Client: An arginine projects from a helix at this site on the head vertex assembly chaperone of an unclassified Ishigurovirus. What does an antibody Fv need to recognize it and its surroundings?

The target, possibly one domain of the protein: MNAAELVKQIDINQKEREKDLPTLSKTLYDQIVKEMLDMEVTSHMVESRDVDNFLFDVGPEVTIGRWDFIRQYLIPEFKKNGFDAKCVYESIEITVNKQLEVMFKWNTN

The starting Fv: VH: EVQLVESGGGLVQPGGSLRLSCAASGFDIYYARMHWVRQAPGKGLEWVASIFAYHGTTYYADSVKGRFTISADTSKNTAYLQMNSLRAEDTAVYYCARLSDYSDVDYWGQGTLVTVSS VL: DIQMTQSPSSLSASVGDRVTITCRASQSIYSYLAWYQQKPGKAPKLLIYSASSLASGVPSRFSGSRSGTDFTLTISSLQPEDFATYYCQQDYSYPYTFGQGTKVEIK

This is the structural model for those sequences.
Amino acid sequence: MNAAELVKQIDINQKEREKDLPTLSKTLYDQIVKEMLDMEVTSHMVESRDVDNFLFDVGPEVTIGRWDFIRQYLIPEFKKNGFDAKCVYESIEITVNKQLEVMFKWNTN
Amino acid sequence: EVQLVESGGGLVQPGGSLRLSCAASGFDIYYARMHWVRQAPGKGLEWVASIFAYHGTTYYADSVKGRFTISADTSKNTAYLQMNSLRAEDTAVYYCARLSDYSDVDYWGQGTLVTVSS
Amino acid sequence: DIQMTQSPSSLSASVGDRVTITCRASQSIYSYLAWYQQKPGKAPKLLIYSASSLASGVPSRFSGSRSGTDFTLTISSLQPEDFATYYCQQDYSYPYTFGQGTKVEIK
């Protein structure tokens, strides 16, 4: 393998790992929702450093930074599943969408 | 502009009590982790207590557990440190801080002096 | 509790010198380490967060590095305003703990 082939293969490997980011996002989403269920809460704050810890545990080949991962993958994962999610200081605030909460209260009467 | 202003320090006898206040402006303490850090005269820094009002969680250094209570009144945007059963070794400047764990900026007050002496 | 062992306790240096301060954690703290500067009568000021990341507004002559549980603060060319006491602090787990401090004095 010559130098040009090495550089090309590194780029291919990096792009293949980026295809895994939605799966990583879903995995972390499931962990956080389980925490919310275990605590029986509809509003929760997740520290951005816990996202770093999760990404570090995946391995050194993950090159995305915590805030890019949070904004591009994690927040959208929550929003598509009926939560509001936003960055607040060093954390992510996750709340059950208010419109959804009102609908459930209405339907249980 | 973020500001933290401590107050409530002073001279107190051993076994006495004081309540320190940390008035915050420029951010909502409900969403922040607030810390008290103290420094005895001529000595290093010692972390004392933390509160995260959003979760309602508190943490204490072993040296103050059972004697000090950290709290927050989010309607006044103010954190408190209730110090009971004070000892001479509690003599220090007490700083209130928002340490924003792994953030590129932190905020500290200018400190309030607590002197425990008979 | 995680002990942070900082060395030296003091040093004397001249303007323009390269200064190195070390801090060792009693267990792994990954990169959850901050460096603070404190001048007499003032609150501490953040210099380095996450072991090696420069805090906002801090001059580029300051840098941090990690090797295992050993952490280093380096001042590449000491300036008159850098005479202060420096502290490392782990923020990996409660209780948060500081090193004993390093006083940097003019020779």

Consultant: All structures and shifts in binding here are computed predictions, and none has been checked by measurement. H: and L: mark the antibody's heavy and light chains, each numbered sequentially; target residues have no prefix.

That arginine, Arg49, initially meets H:Tyr102, L:Tyr32 and L:Asp91. Heavy-chain aromatics gather around Met45 on a strand and Tyr89 on a loop, while H:Arg33 and H:Arg98 pair with Glu47 and Glu90.

Client: Trial 1 combines H:Phe52Tyr, H:Arg98Ala, H:Ser103Thr and L:Tyr92Val. What happens?

Consultant: H:Phe52 rests on Met45, and H:Arg98 touches Tyr89 besides Glu90; the other two only graze the target. The set is predicted to weaken binding, and no reliable pose emerges. Losing the Glu90 salt bridge may contribute.

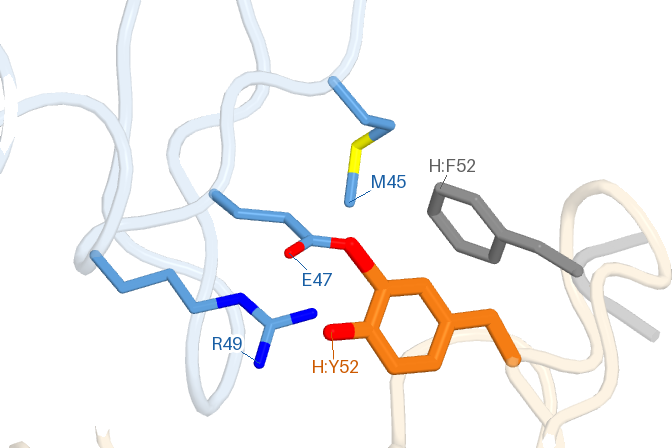
H:Phe52Tyr near Met45, Glu47 and Arg49, with the old side chain gray, the new orange and target residues blue. The close-ups each come from a single predicted structure, whose polar contacts are dashed; the text counts only contacts that most of the models share.

Client: And trial 2, L:Tyr30Arg?

Consultant: The tyrosine has no lasting target contact. Its replacement is predicted to strengthen binding, giving the best design so far. Arginine forms a salt bridge with Asp52, hydrogen-bonds to Asn53 and lies against Phe56, so its flat, positive tip apparently suits this acidic and aromatic patch.

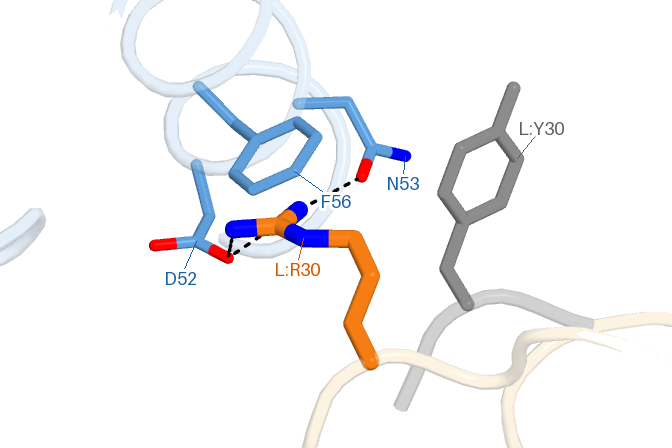
L:Tyr30Arg beside Asp52, Asn53 and Phe56.

Client: With that carried forward, what about trial 3, H:Tyr102Asp?

Consultant: The tyrosine leans on Arg49 and hydrogen-bonds to it. Predicted binding stays about level, and the change is not kept. Aspartate pairs with Arg66, perhaps trading one useful interaction for another.

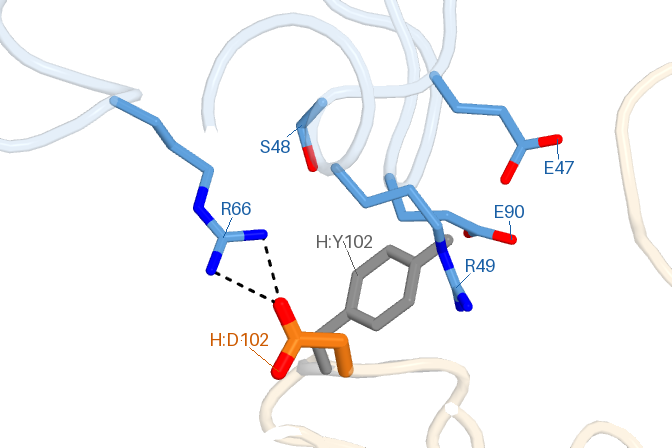
H:Tyr102Asp with Arg49 and Arg66.

Client: Trial 4 is H:Tyr54Gln.

Consultant: This tyrosine hydrogen-bonds to Ser43 and Glu93 and fits against His44, Met45 and Glu93. Glutamine is predicted to weaken binding greatly, leaving the pose uncertain. A flexible amide probably cannot replace a broad ring tipped with a hydroxyl.

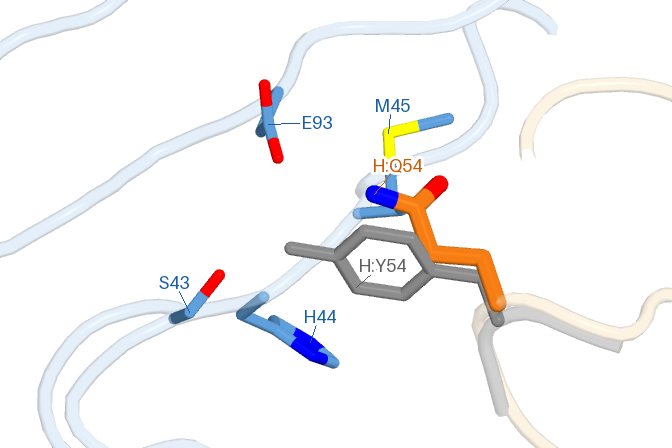
H:Tyr54Gln overlaid on the earlier pose, near Ser43, His44, Met45 and Glu93.

Client: How does trial 5 fare, with H:Tyr31Ser, H:Phe52Asn, H:Tyr102Gln and L:Arg30Lys?

Consultant: H:Tyr31 covers Met45, Val88 and Tyr89, H:Phe52 meets Met45, H:Tyr102 meets Arg49, and L:Arg30 holds the Asp52 patch. Together the changes are predicted to weaken binding sharply. No dependable pose results; removing three rings may be costly, and the lysine cannot be judged separately.

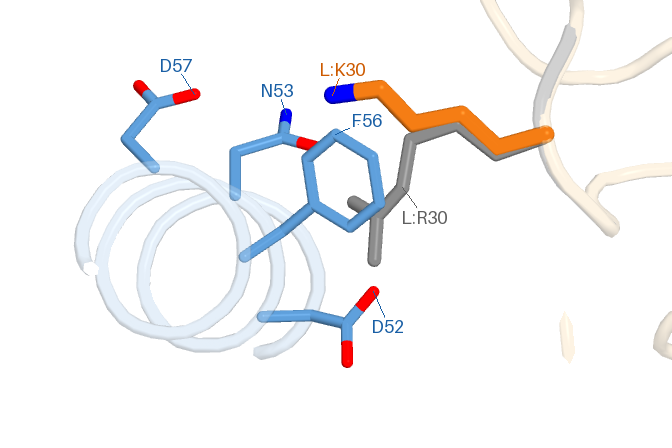
L:Arg30Lys overlaid on the earlier pose, near Asp52, Asn53 and Phe56.

Client: Trial 6 brings H:Ala32Pro, H:Phe52Asn, H:Val105Glu and L:Asp91Gly.

Consultant: H:Ala32 touches Tyr89, H:Phe52 touches Met45, H:Val105 has no stable contact, and L:Asp91 bonds to Arg49 through its backbone. This combination is predicted to weaken binding. Proline and glycine preserve their contacts and glutamate finds none, but asparagine leaves Met45. Among other shifts, hydrogen bonds to Tyr89 and Ser43 vanish and H:Arg33 nears the like-charged Arg49. Any of these could matter.

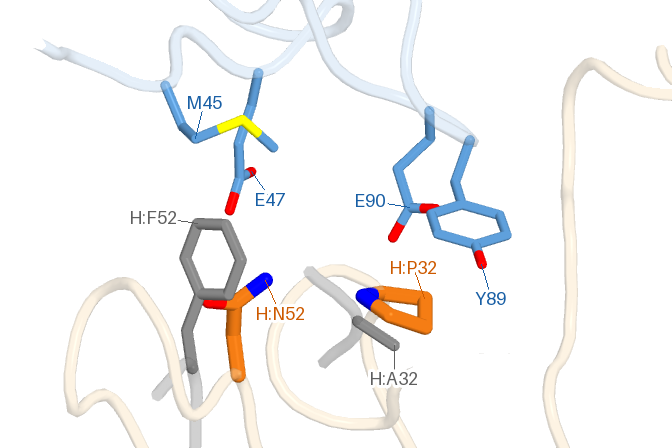
H:Ala32Pro and H:Phe52Asn with Met45, Glu47, Tyr89 and Glu90.

Client: What of H:Phe27Gln in trial 7?

Consultant: The phenylalanine only brushes Tyr89 in the best design so far. The change is predicted to weaken binding. Glutamine brushes Tyr89 too, so the contacts do not explain the loss.

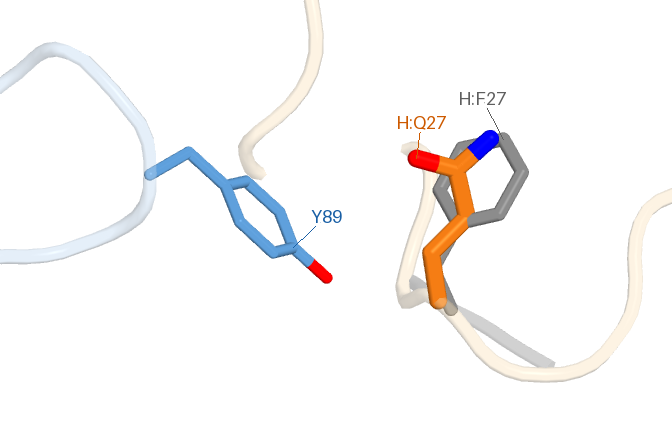
H:Phe27Gln beside Tyr89.

Client: Trial 8 has H:Tyr54His, L:Tyr32Leu, L:Tyr92Glu and L:Ser93Pro.

Consultant: H:Tyr54 spans Ser43 and Glu93. L:Tyr32 lies against Arg49 and hydrogen-bonds to Asp52, while L:Tyr92 bonds to Arg49 through its backbone and L:Ser93 skims it. The set is predicted to weaken binding severely, with no trustworthy pose. Disturbing the strand and helix contacts at once is a plausible cause.

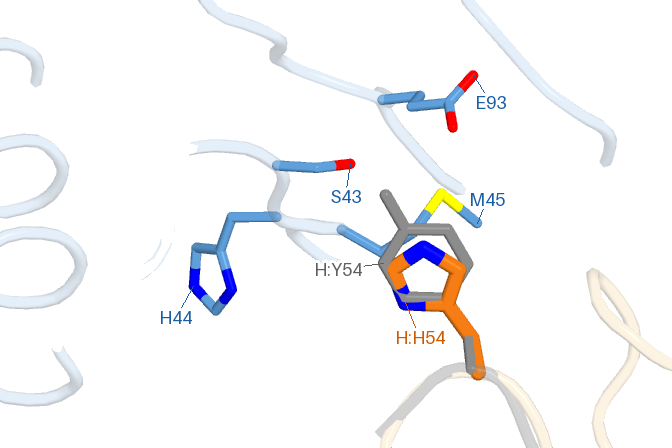
H:Tyr54His overlaid on the earlier pose, near Ser43, Met45 and Glu93.

Client: And trial 9, with H:Arg33Leu, H:Asp101Gln, L:Tyr32Phe and L:Ser50Arg?

Consultant: H:Arg33 pairs with Glu47 and Glu90, H:Asp101 sits against the like-charged Glu90, L:Tyr32 contacts Arg49 and Asp52, and L:Ser50 grazes Arg66. These changes are predicted to weaken binding greatly. The pose is unresolved, but losing the salt bridges and the hydroxyl that reaches Asp52 may outweigh any relief from repulsion.

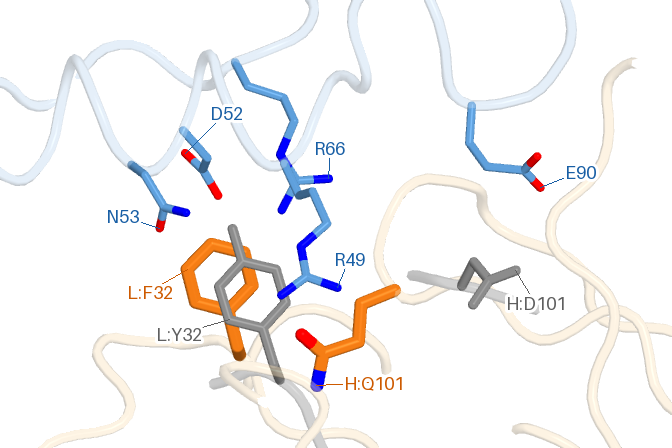
L:Tyr32Phe and H:Asp101Gln with Arg49, Asp52, Arg66 and Glu90.

Client: Trial 10 removes a hydroxyl through L:Tyr96Phe.

Consultant: The tyrosine hardly reaches Arg49. Binding is predicted to be essentially unchanged, so tyrosine stays. Phenylalanine is equally peripheral; elsewhere H:Asp101 pairs with Arg49 but approaches Glu47, effects that may cancel.

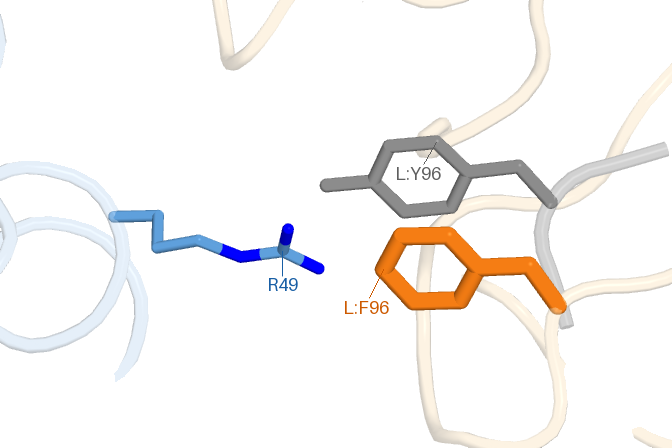
L:Tyr96Phe near Arg49.

Client: What does L:Arg30Trp do in trial 11?

Consultant: Arginine engages Asp52, Asn53 and Phe56. Tryptophan is predicted to weaken binding by a wide margin, and its placement is uncertain. It lacks the charge for Asp52 and may be too bulky here.

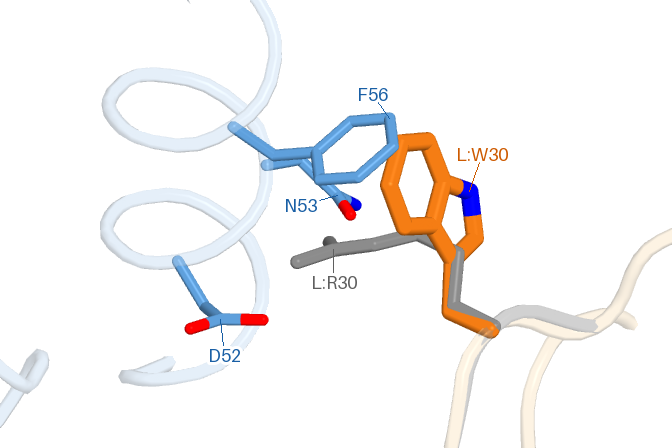
L:Arg30Trp overlaid on the earlier pose, near Asp52, Asn53 and Phe56.

Client: Trial 12 joins H:Arg33Thr, H:Tyr54Val, H:Tyr102Lys and L:Arg30His.

Consultant: The old residues contact, respectively, Glu47 and Glu90, the strand around Met45, Arg49, and the Asp52 patch. Replacing them is predicted to weaken binding heavily, with no settled pose. Several anchors go together, and lysine may be repelled by Arg49 and Arg66, so no single cause stands out.

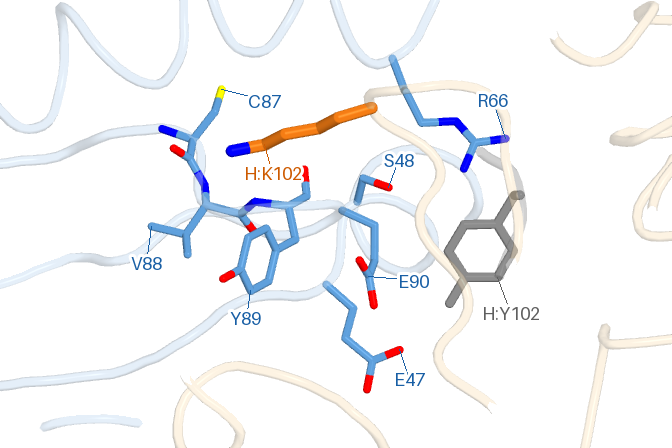
H:Tyr102Lys overlaid on the earlier pose, near Glu47, Arg66 and Glu90.

Client: How about trial 13, with H:Tyr54Phe, H:Arg98His, L:Tyr92Asn and L:Ser93Ala?

Consultant: H:Tyr54 bonds to Ser43 and Glu93, H:Arg98 rests on Tyr89, and the light-chain pair borders Arg49. The group is predicted to weaken binding greatly and yields no reliable pose. Phenylalanine's missing hydroxyl is a suspect, though its effect is not isolated.

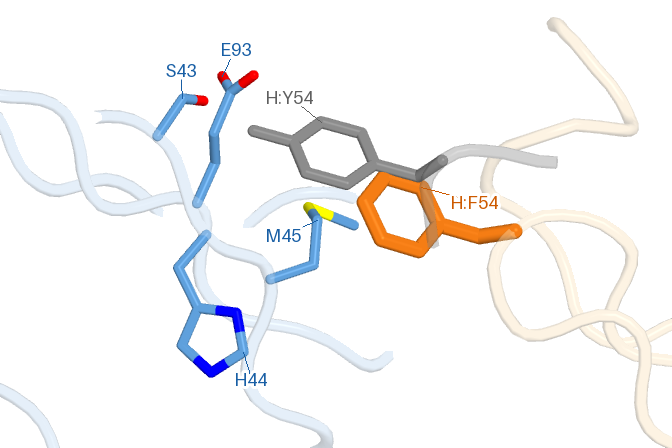
H:Tyr54Phe with Ser43, His44, Met45 and Glu93.

Client: Trial 14 is H:Tyr54Met alone.

Consultant: Besides its hydrogen bonds, the tyrosine covers His44 and Met45. Methionine is predicted to weaken binding sharply, leaving no clear pose. As with glutamine, a flexible chain seems a poor substitute, even a hydrophobic one.

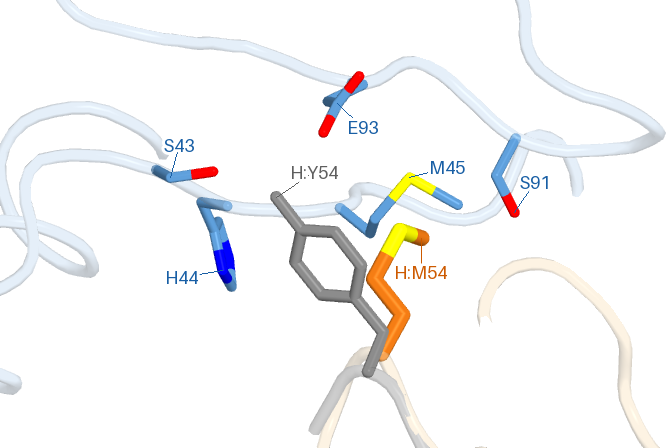
H:Tyr54Met overlaid on the earlier pose, near Ser43, His44, Met45 and Glu93.

Client: And H:Tyr31Asp in trial 15?

Consultant: That ring lies across Met45, Val88 and Tyr89. Aspartate is predicted to weaken binding severely. Its contacts cannot be assigned, but a short, charged group probably suits this largely nonpolar surface badly.

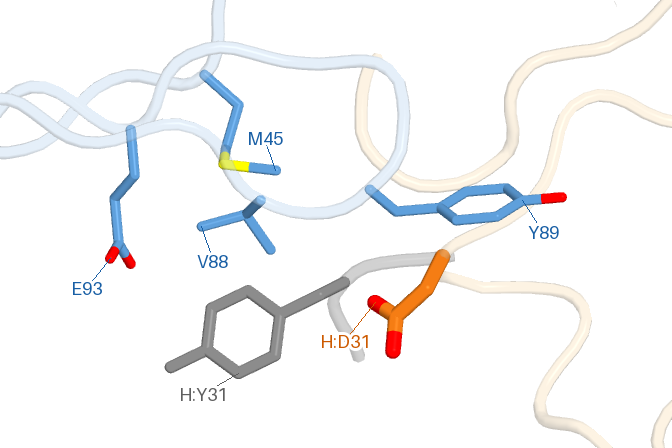
H:Tyr31Asp with Met45, Val88, Tyr89 and Glu93.

Client: Trial 16 makes the change H:Arg33Tyr.

Consultant: Arginine forms salt bridges with Glu47 and Glu90. Tyrosine is predicted to strengthen binding and joins the best design so far. It lies against Glu47 and hydrogen-bonds to it, while H:Asp101 gains a salt bridge with Arg49 and H:Tyr102 meets Trp67. The benefit may partly come from those neighbors.

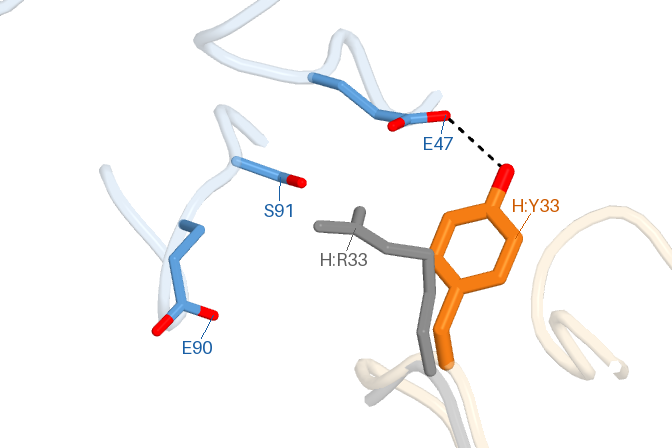
H:Arg33Tyr beside Glu47, Glu90 and Ser91.

Client: From there, trial 17 applies H:Ala32Val, H:Tyr33Arg, H:Asp101Ser and H:Tyr102Asp.

Consultant: Beforehand, H:Ala32 touches Tyr89, H:Tyr33 bonds to Glu47, H:Asp101 pairs with Arg49 and Arg66, and H:Tyr102 rests on Arg66 and Trp67. The combination is predicted to strengthen binding greatly and is kept.

H:Asp102 now bridges both arginines, while H:Ser101 only skims Arg49. H:Arg33 regains its Glu47 salt bridge, and H:Val32 maintains contact with Tyr89. Arg49 also gains bonds to H:Ser100 and L:Asp91, though it loses one to L:Tyr96. Since H:Tyr102Asp alone is neutral in trial 3, it may work better without an adjacent acid, but no change can take sole credit.

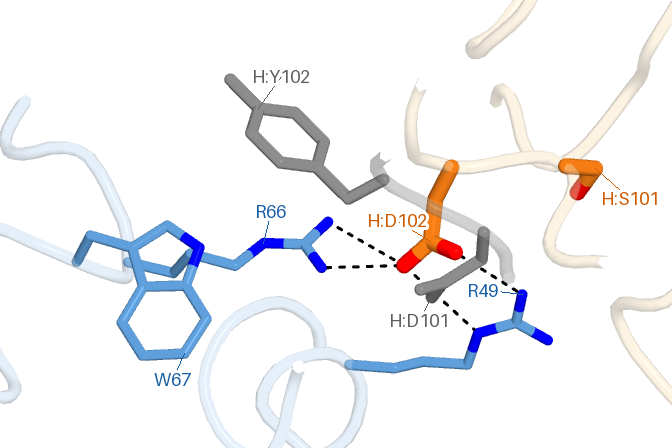
H:Tyr102Asp and H:Asp101Ser with Arg49, Arg66 and Trp67.

Client: Which design is best overall?

Consultant: The one from trial 17, which has a confidently modelled interface and is predicted to bind far more strongly than the start. It carries L:Tyr30Arg, H:Ala32Val, H:Asp101Ser and H:Tyr102Asp, with H:Arg33 restored.

Its sequence: VH: EVQLVESGGGLVQPGGSLRLSCAASGFDIYYVRMHWVRQAPGKGLEWVASIFAYHGTTYYADSVKGRFTISADTSKNTAYLQMNSLRAEDTAVYYCARLSSDSDVDYWGQGTLVTVSS VL: DIQMTQSPSSLSASVGDRVTITCRASQSIRSYLAWYQQKPGKAPKLLIYSASSLASGVPSRFSGSRSGTDFTLTISSLQPEDFATYYCQQDYSYPYTFGQGTKVEIK

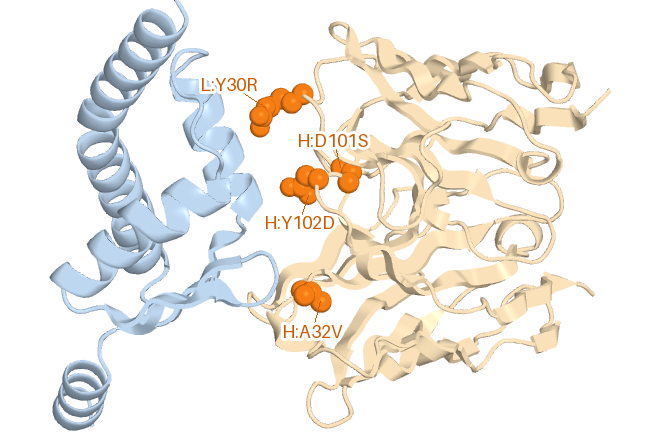
The final complex, with the target pale blue, the binder pale orange and side chains that differ from the start as orange spheres.

Client: So what does this target want from a binder?

Consultant: The predictions favor aromatics around Met45 and Tyr89. The clearest cases are H:Tyr31 on the nonpolar surface and H:Tyr54, which also hydrogen-bonds to Ser43 and Glu93. H:Phe27 is preferred to glutamine, while support for H:Phe52 comes only from grouped changes.

On the helices, they favor complementary charge: L:Arg30 at Asp52, H:Asp102 between Arg49 and Arg66 with neutral H:Ser101 next door, and L:Asp91 at Arg49 alongside the ring of L:Tyr32. Glu47 accepts either H:Arg33 or H:Tyr33, depending on the surroundings.

They argue against flexible substitutes for H:Tyr54, an acid in place of H:Tyr31, a bulky neutral ring in place of L:Arg30, and removing several aromatic or charged anchors at once.